Q: How does a nanobody get a grip on a surface where acidic side chains, which are costly to pull out of water, lie among leucine, proline and aromatic rings? That is the problem at this site on a YqcC family protein from Cellvibrionaceae.

The target sequence is: MNKQRAAIAVLLFKLETELRELQLWQNQPPSKEALASTQPFCLDTLELHQWLQFVFIKRISQLLDSGGALPNRCDITPYAEEYWPSSDSSFESLLSCLRQLDAAFVDNG

The starting nanobody is: QVQLQESGGGLVQPGGSLRLSCAASGTLARIKVLGWYRQAPGKERELVASIFSSGRIYYAESVEGRFTISRDNVKNTLYLQMNSLKPEDTAMYYCRDRGTGSWGQGTQVTVSS

Predicted starting complex, target first:
Amino acid sequence: MNKQRAAIAVLLFKLETELRELQLWQNQPPSKEALASTQPFCLDTLELHQWLQFVFIKRISQLLDSGGALPNRCDITPYAEEYWPSSDSSFESLLSCLRQLDAAFVDNG
Amino acid sequence: QVQLQESGGGLVQPGGSLRLSCAASGTLARIKVLGWYRQAPGKERELVASIFSSGRIYYAESVEGRFTISRDNVKNTLYLQMNSLKPEDTAMYYCRDRGTGSWGQGTQVTVSS
């Protein structure tokens, strides 16, 4: 596992930790119909934390485990900042994690 | 974080209009993503409309063109203007702070044929 993939794996674990600390991690998955949304981030059927848990983390973890190609860009932070304000300190650590993730996917090092 | 209270529901004839209000106990401007949901008897709660701080708006296909979501940060109120109401719009309507997951208590809308 190269340095980029290792950094992303660590950041996915941090993302889970941040969601759990905010009580946004849930045991019950969304329905198959909700996960089949054609809207960006499943915005019509999922809250952002559900998309992060059941779509983003799951998909990237599968690519890391299989050695599959990672996306070149995720651009989660612009949407997350519309969703959770940076002026609200309770979300600062979560937003910082998402900024690091977005940067890590773009980083060729 | 904030408490949300819906009002403006009631009984209306098909083709009629209602405006729902959602009053926030704190500063509404701090809430980045707001939504109106509805739940008919025996059905799951569904997103009807959502408004983001950027001004981006989403409407469910079933209400697009008939409903208008808006927010007034001076009055600390979220609105849902519902026009051309149909019996299938009958539901308990809830407002929600989508960032924190906080719900209002709901207001009943009944469209009687």
């Amino acid at each position: 596992m190269n340095k980029q993939r290792a950094a992303i794996a660590v950041l996915l674990f941090k993302l889970e930790t941040e969601l759990r600390e905010l009580q946004l991690w849930q045991n019950q998955p969304p329905s198959k119909e909700a996960l089949a949304s054609t809207q960006p981030f499943c915005l019509d059927t999922l809250e952002l934390h559900q998309w992060l848990q059941f779509v983003f983390i799951k998909r990237i973890s599968q690519l890391l485990d299989s050695g599959g190609a990672l996306p070149n860009r995720c651009d989660i932070t612009p949407y997350a900042e519309e969703y959770w304000p940076s002026s609200d300190s309770s979300f600062e650590s979560l937003l910082s994690c998402l900024r690091q993730l977005d940067a890590a996917f773009v980083d060729n090092g | 974080q904030v408490q949300l209270q819906e009002s403006g529901g009631g009984l209306v004839q098909p083709g009629g209009s209602l405006r729902l209000s959602c009053a926030a106990s704190g500063t509404l401007a701090r809430i980045k993503v707001l939504g109106w949901y509805r739940q008919a008897p025996g059905k799951e709660r569904e997103l009807v409309a959502s408004i983001f701080s950027s001004g981006r708006i989403y409407y469910a296909e079933s209400v697009e063109g008939r409903f208008t979501i808006s927010r007034d940060n001076v009055k600390n109120t979220l609105y849902l203007q519902m026009n051309s109401l149909k019996p299938e719009d009958t539901a308990m309507y809830y407002c929600r702070d989508r960032g924190t997951g906080s719900w209002g208590q709901g207001t009943q809308v009944t469209v009687s044929s």

A: The structures and binding effects discussed here are all predicted by a model, and none is an experimental result. Numbering runs sequentially along each chain, without an antibody scheme.

At the start, the binder's CDR1 loop rests on target Y83 and P85, its CDR2 meets target L43, D44, Y79 and E82, and its CDR3 reaches target L43, E47 and Y83. Each trial alters the baseline, meaning the best design so far.

Q: Trial 1 makes K32F in CDR1 and R96K in CDR3. What happens?

A: Binder K32 lies against target P85, and binder R96 rests on target E47 and forms a salt bridge with it. The pair gives a predicted gain and becomes the baseline. F32 and K96 keep the proline contact and the salt bridge, while binder R98 adds a hydrogen bond to target Y83. A ring may suit proline better than a flexible lysine does, though neither mutation is isolated.

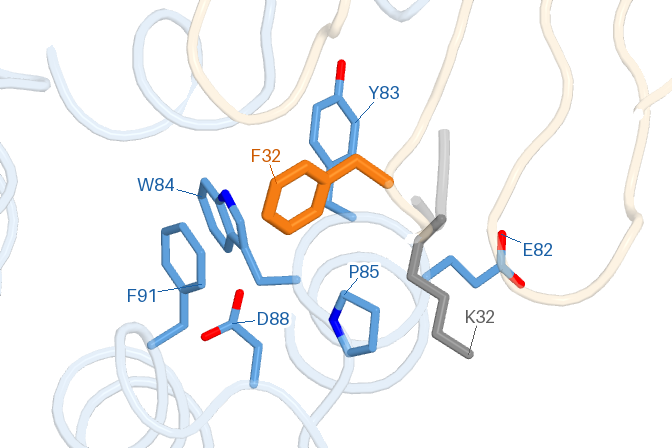
K32F is shown near target Y83, P85 and D88, with the old side chain gray, the new one orange and target residues blue. Here and below, any dashes link polar atoms that lie close in one sampled model; the description keeps to bonds found in a majority of the models.

Q: What about R30K and V33I, both in CDR1, in trial 2?

A: Binder R30 has no lasting target contact, and V33 touches target Y83. The pair is predicted to be tolerated, with about the same binding, so the baseline stays. K30 also stays out of the interface, while the longer I33 reaches target E82 as well, without evident benefit.

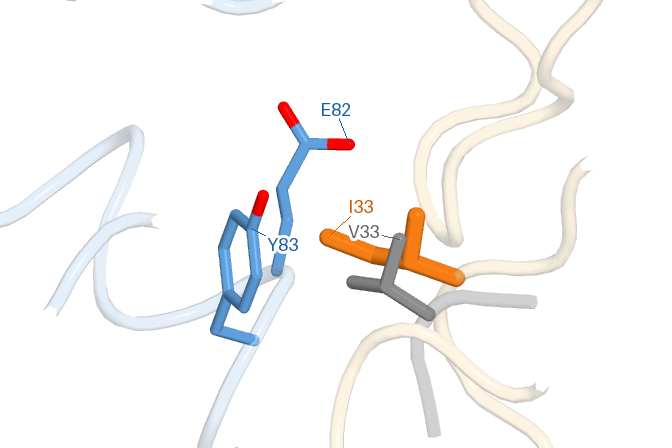
V33I is shown beside target E82 and Y83.

Q: Trial 3 changes CDR2 with F52I and R56K. How does it fare?

A: Binder F52 sits against target Y79 and E82, and binder R56 forms a salt bridge with that glutamate. Predicted binding is far weaker, and the nanobody cannot be placed reliably. Since the charge is preserved, the missing ring or arginine's reach may be what matters.

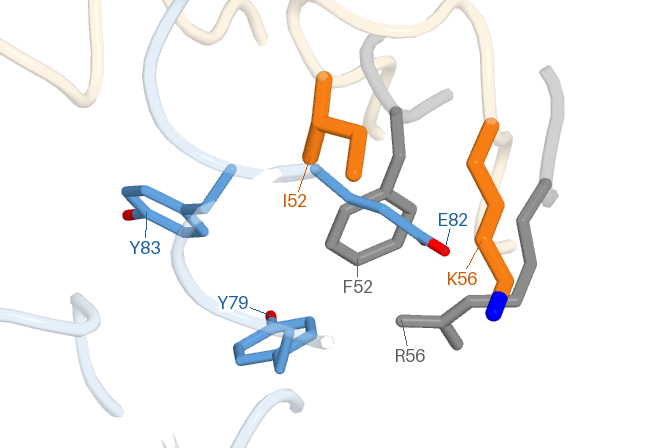
F52I and R56K appear with target Y79, E82 and Y83.

Q: And S54N with Y58M, also in CDR2, in trial 4?

A: Binder S54 only grazes target E82, while binder Y58 covers target L43 and D44. There is a large predicted loss, with no dependable structure. Methionine may be a poor substitute for tyrosine's flat face, but the asparagine could contribute too.

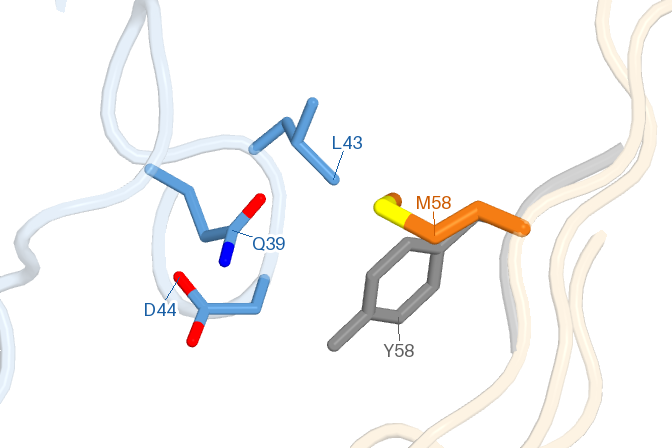
Y58M is overlaid on the earlier design's pose, near target Q39, L43 and D44.

Q: What do V33F and K96N do in trial 5?

A: Binder V33 contacts target Y83, and binder K96 pairs with target E47. The variant comes out far behind in the prediction, its placement uncertain. Neutral asparagine cannot form a salt bridge, and phenylalanine may overfill the valine's space.

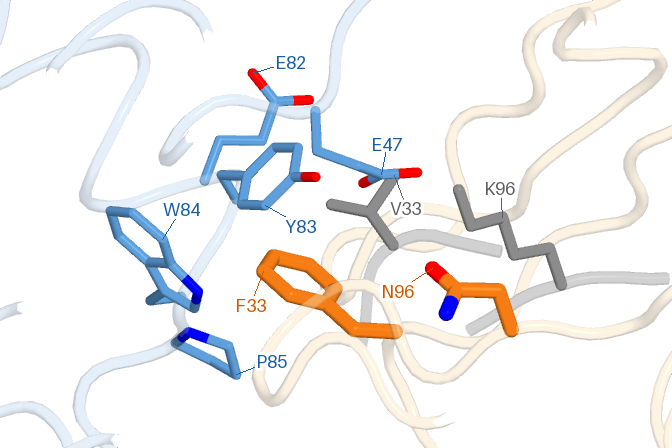
V33F and K96N are drawn with target E47, E82 and Y83.

Q: Trial 6 combines V33H and F52Y. What is the result?

A: Binder V33 and F52 lie on adjacent patches, the first on target Y83 and the second on target Y79 and E82. Together the mutations are predicted to weaken binding greatly. No trustworthy contacts emerge. Both side chains grow and become more polar, so this trial alone cannot separate their effects.

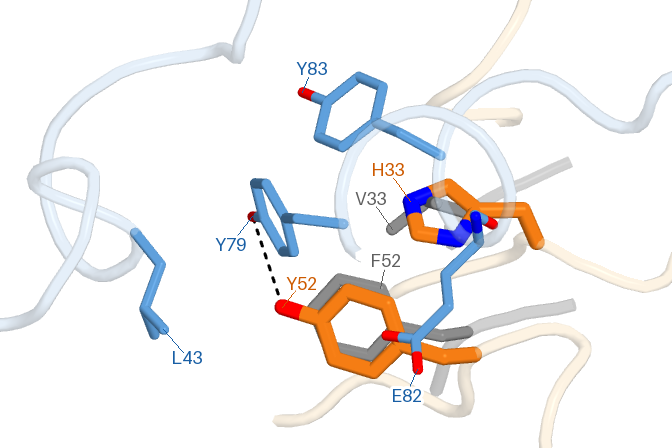
F52Y and V33H are shown among target Y79, E82 and Y83.

Q: How about S53Y and K96R in trial 7?

A: Binder S53, in CDR2, hydrogen-bonds to the backbone of target E82, and binder K96 has its salt bridge to target E47. The change is predicted to be very damaging, and no clear binding arrangement remains. Arginine at 96 makes that bridge in the starting design, so suspicion falls more on the bulky tyrosine.

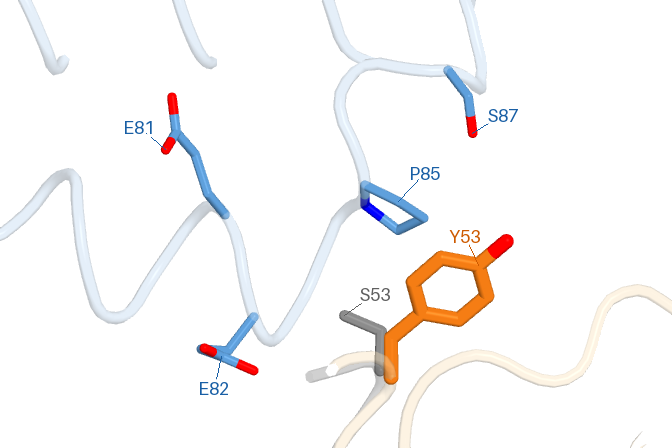
S53Y appears near target E81, E82 and P85.

Q: Trial 8 brings S54P and R98S. What follows?

A: Binder S54 just brushes target E82. Binder R98, in CDR3, hydrogen-bonds to target Y83 and the backbone of target L43 and L46, and lies along target E47 in a salt bridge. The predicted loss is large and the complex unresolved. Serine probably cannot span those partners, and proline may also distort CDR2.

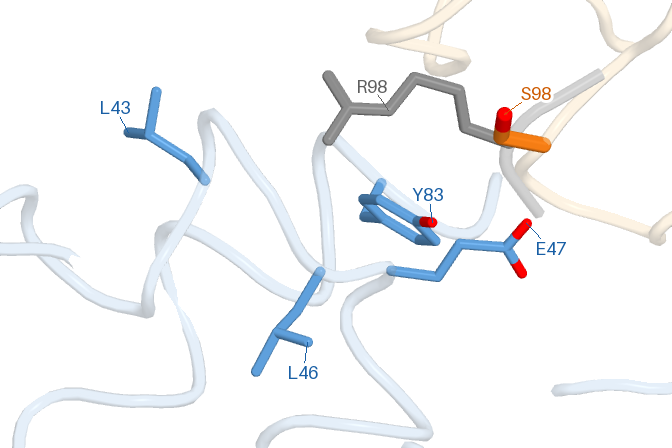
R98S is shown with target L43, L46, E47 and Y83.

Q: What comes of F52Y with S53R in trial 9?

A: The baseline is still that of trial 1, with binder F52 against target Y79 and E82, and binder S53 bonded to that glutamate's backbone. Predicted binding is stronger, and both mutations are carried forward. Y52 keeps the ring contacts and adds a hydrogen bond to target Y79. R53 bonds to target E82 through its own backbone and lies against target E82 and P85.

The hydroxyl, the added packing or the positive charge near acidic residues could each help. Since tyrosine fits here, V33H becomes the likelier problem in trial 6.

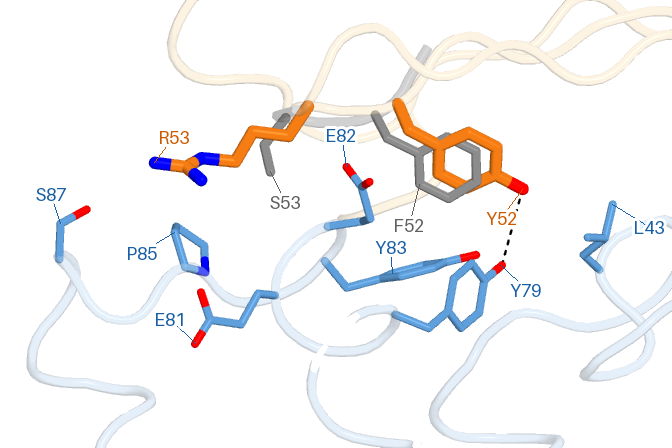
F52Y and S53R are drawn beside target Y79, E81, E82 and P85.

Q: Trial 10 makes F32R and R98V. How does that compare?

A: Binder F32 rests on target P85, while binder R98 links target L43, L46, E47 and Y83. This design falls far behind in the prediction and has no settled position. Valine offers no side-chain hydrogen bonds or charge, and an arginine over in CDR1 apparently cannot compensate.

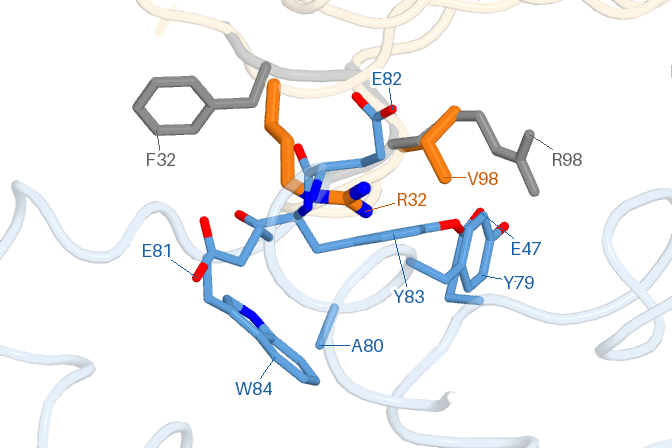
F32R and R98V are superimposed on the earlier design's pose, with target E47, E82 and Y83.

Q: And R53H with S54D in trial 11?

A: Binder R53 touches target E82 and P85, and binder S54 now hydrogen-bonds to that glutamate through both backbone and side chain. Predicted binding is much weaker, with no reliable geometry. Aspartate would plausibly repel the glutamate, and histidine gives up most of arginine's charge.

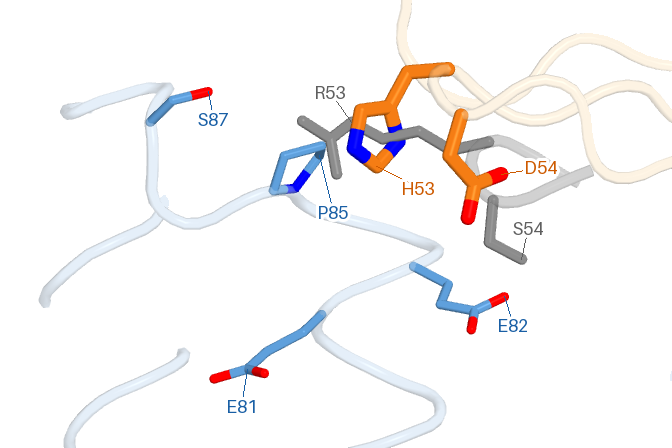
R53H and S54D appear alongside target E81, E82 and P85.

Q: Trial 12 pairs S54D with R98H. What is predicted?

A: Binder S54 bonds to target E82, and binder R98 engages target E47, Y83 and the backbone of L43 and L46. A large predicted loss follows, leaving the contacts unknown. Both mutations make the binder more negative opposite a glutamate, so either could be responsible.

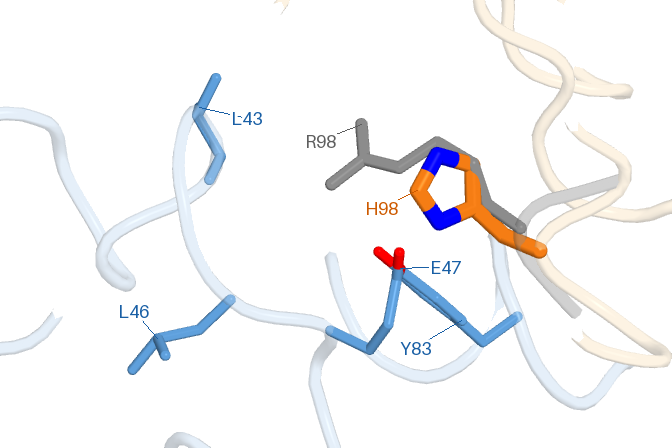
R98H is placed on the earlier design's pose, among target L43, L46, E47 and Y83.

Q: What about Y52F and R98L in trial 13?

A: Binder Y52 hydrogen-bonds to target Y79, and binder R98 holds its network around target E47. The combination is predicted to be severely damaging, and no convincing complex forms. Both replacements keep nonpolar bulk but remove polar groups, suggesting that packing alone is insufficient.

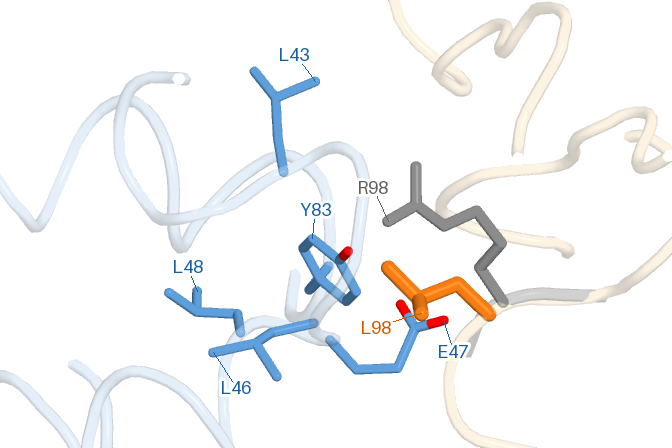
R98L is overlaid on the earlier design's pose, near target L43, L46, E47 and Y83.

Q: Trial 14 introduces Y58G and R98F. Where does it land?

A: Binder Y58 lies over target L43 and D44, and binder R98 bonds to the backbone of the same loop and to target E47 and Y83. The variant lands far behind in the prediction, with its orientation in doubt. Glycine removes the packing surface and phenylalanine cannot replace arginine's bonds, so the hold on that loop probably suffers twice.

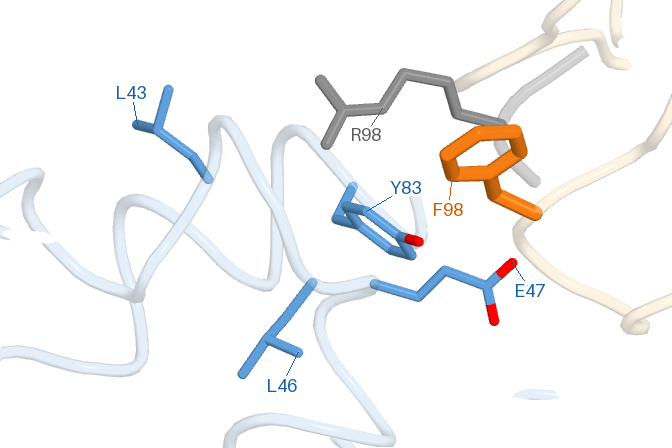
R98F is shown next to target L43, L46, E47 and Y83.

Q: How do Y52T and Y58H fare in trial 15?

A: Binder Y52 meets target Y79 and E82, and binder Y58 meets target L43 and D44. Replacing them is predicted to weaken binding sharply. The new contacts cannot be read with confidence, but smaller side chains may leave both patches poorly covered.

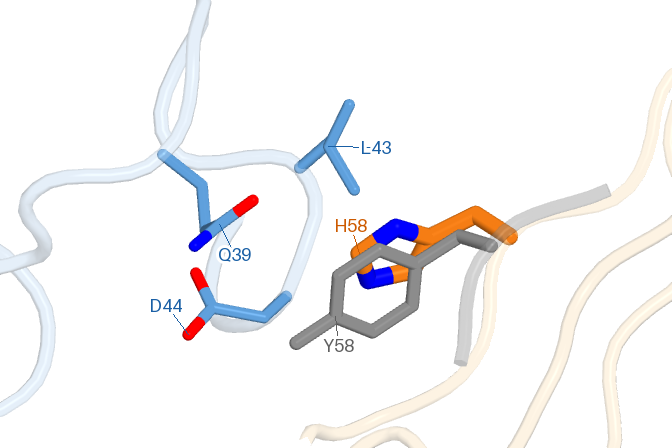
Y58H appears with target Q39, L43 and D44.

Q: Trial 16 makes F32K and R98H. What is the effect?

A: Binder F32 touches target P85, and binder R98 has its salt bridge to target E47 and the surrounding hydrogen bonds. Predicted binding is far weaker, without a well-defined complex. The starting design accommodates lysine at 32, which points more toward the short, mostly neutral histidine.

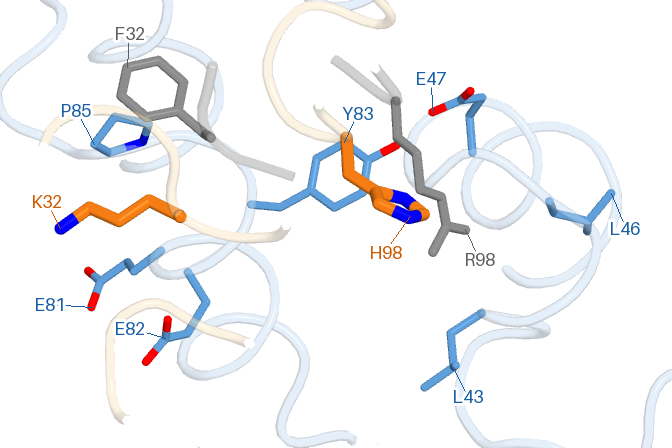
R98H and F32K are drawn with target L43, E47, Y83 and P85.

Q: And R30S with F32Y in trial 17?

A: Binder R30 makes no consistent contact, while F32 sits on target P85. The pair is predicted to be highly advantageous and becomes the baseline. Y32 stays on the proline and adds a hydrogen bond to target D88. S30 has no steady partner, and binder R98 loses its bond to target Y83.

The new hydroxyl is an appealing explanation, since it reaches a carboxylate without sacrificing the ring contact, but an indirect effect of R30S cannot be excluded.

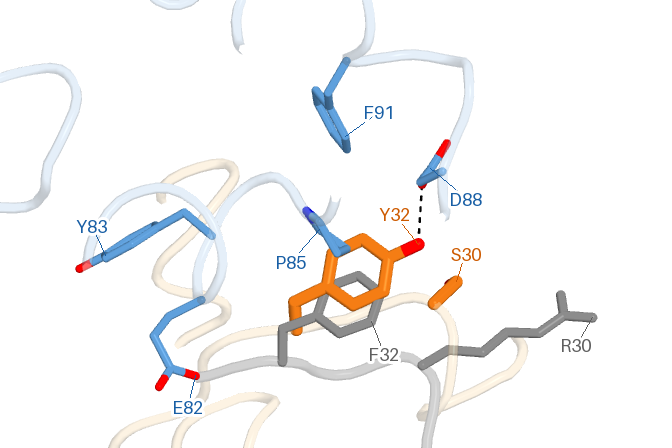
F32Y and R30S are shown with target P85, D88 and F91.

Q: Trial 18 combines Y32F and Y52S. What happens?

A: Binder Y32 lies on target P85 and bonds to target D88, while binder Y52 lies on target Y79 and E82 and bonds to the former. The result is a large predicted loss with no credible placement. Giving up both tyrosines' hydrogen bonds, along with the ring at 52, is the likely cost.

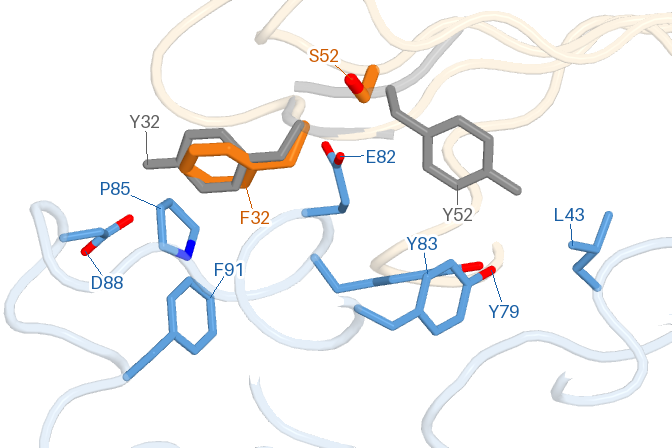
Y32F and Y52S are superimposed on the earlier design's pose, near target Y79, E82, P85 and D88.

Q: What do I31L and Y52F do in trial 19?

A: Binder I31, in CDR1, has no persistent target contact, and Y52 rests on target Y79 and E82, hydrogen-bonding to the tyrosine. Predicted binding is much weaker, though here the contacts can be read. F52 keeps the packing and also touches target Y83, but the hydrogen bond is gone. Binder V33 and R53 no longer press against target E82, and binder R98 regains its bond to target Y83.

The hydroxyl may help seat the binder on this helix. L31 has no steady contact either, but it could alter the shape of CDR1.

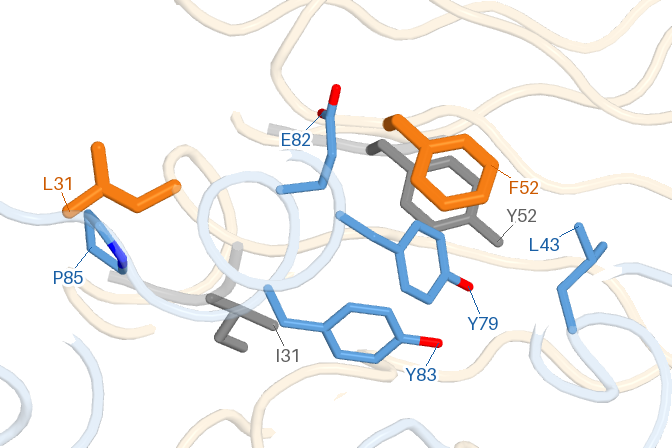
Y52F and I31L appear with target Y79, E82 and Y83.

Q: Which design is best overall?

A: The design from trial 17, which comes out far ahead of the start in the prediction. Relative to the start, it carries R30S, K32Y, F52Y, S53R and R96K.

Its sequence is: QVQLQESGGGLVQPGGSLRLSCAASGTLASIYVLGWYRQAPGKERELVASIYRSGRIYYAESVEGRFTISRDNVKNTLYLQMNSLKPEDTAMYYCKDRGTGSWGQGTQVTVSS

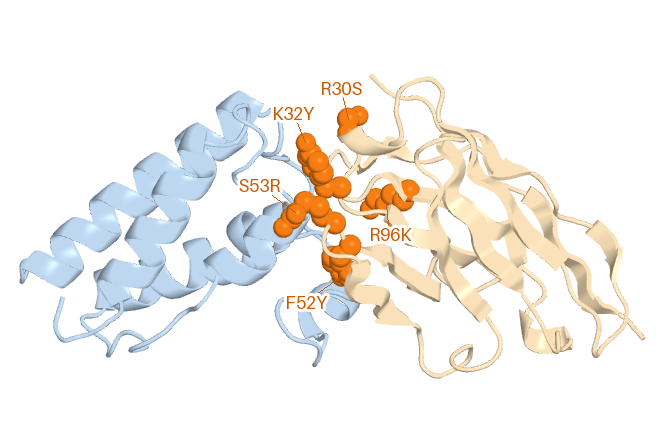
The whole final complex is shown with the target pale blue, the binder pale orange and side chains that differ from the start as orange spheres.

Q: So what does this target want from a binder?

A: The predictions favor side chains that both pack and make polar bonds, although paired mutations leave each position's share an inference. Tyrosine suits binder position 32, against target P85 and D88, and position 52, against target Y79 and E82. Binder R53 and S54 gather around target E82, with the arginine also bonding to the backbone of target E81.

At target E47, the predictions favor positive charge from binder K96 and R98, supported by a hydrogen bond from the binder's framework Y37. R98 also holds the backbone of target L43 and L46, and every variant replacing it shows a large predicted loss. A modest aliphatic residue, valine or isoleucine, fits binder position 33, and tyrosine at 58 covers target L43.

The predictions argue against an acid at binder position 54, rings at 33 or 53, smaller side chains at 52 or 58, and removing the hydroxyl at 52 or the positive charges facing target E47.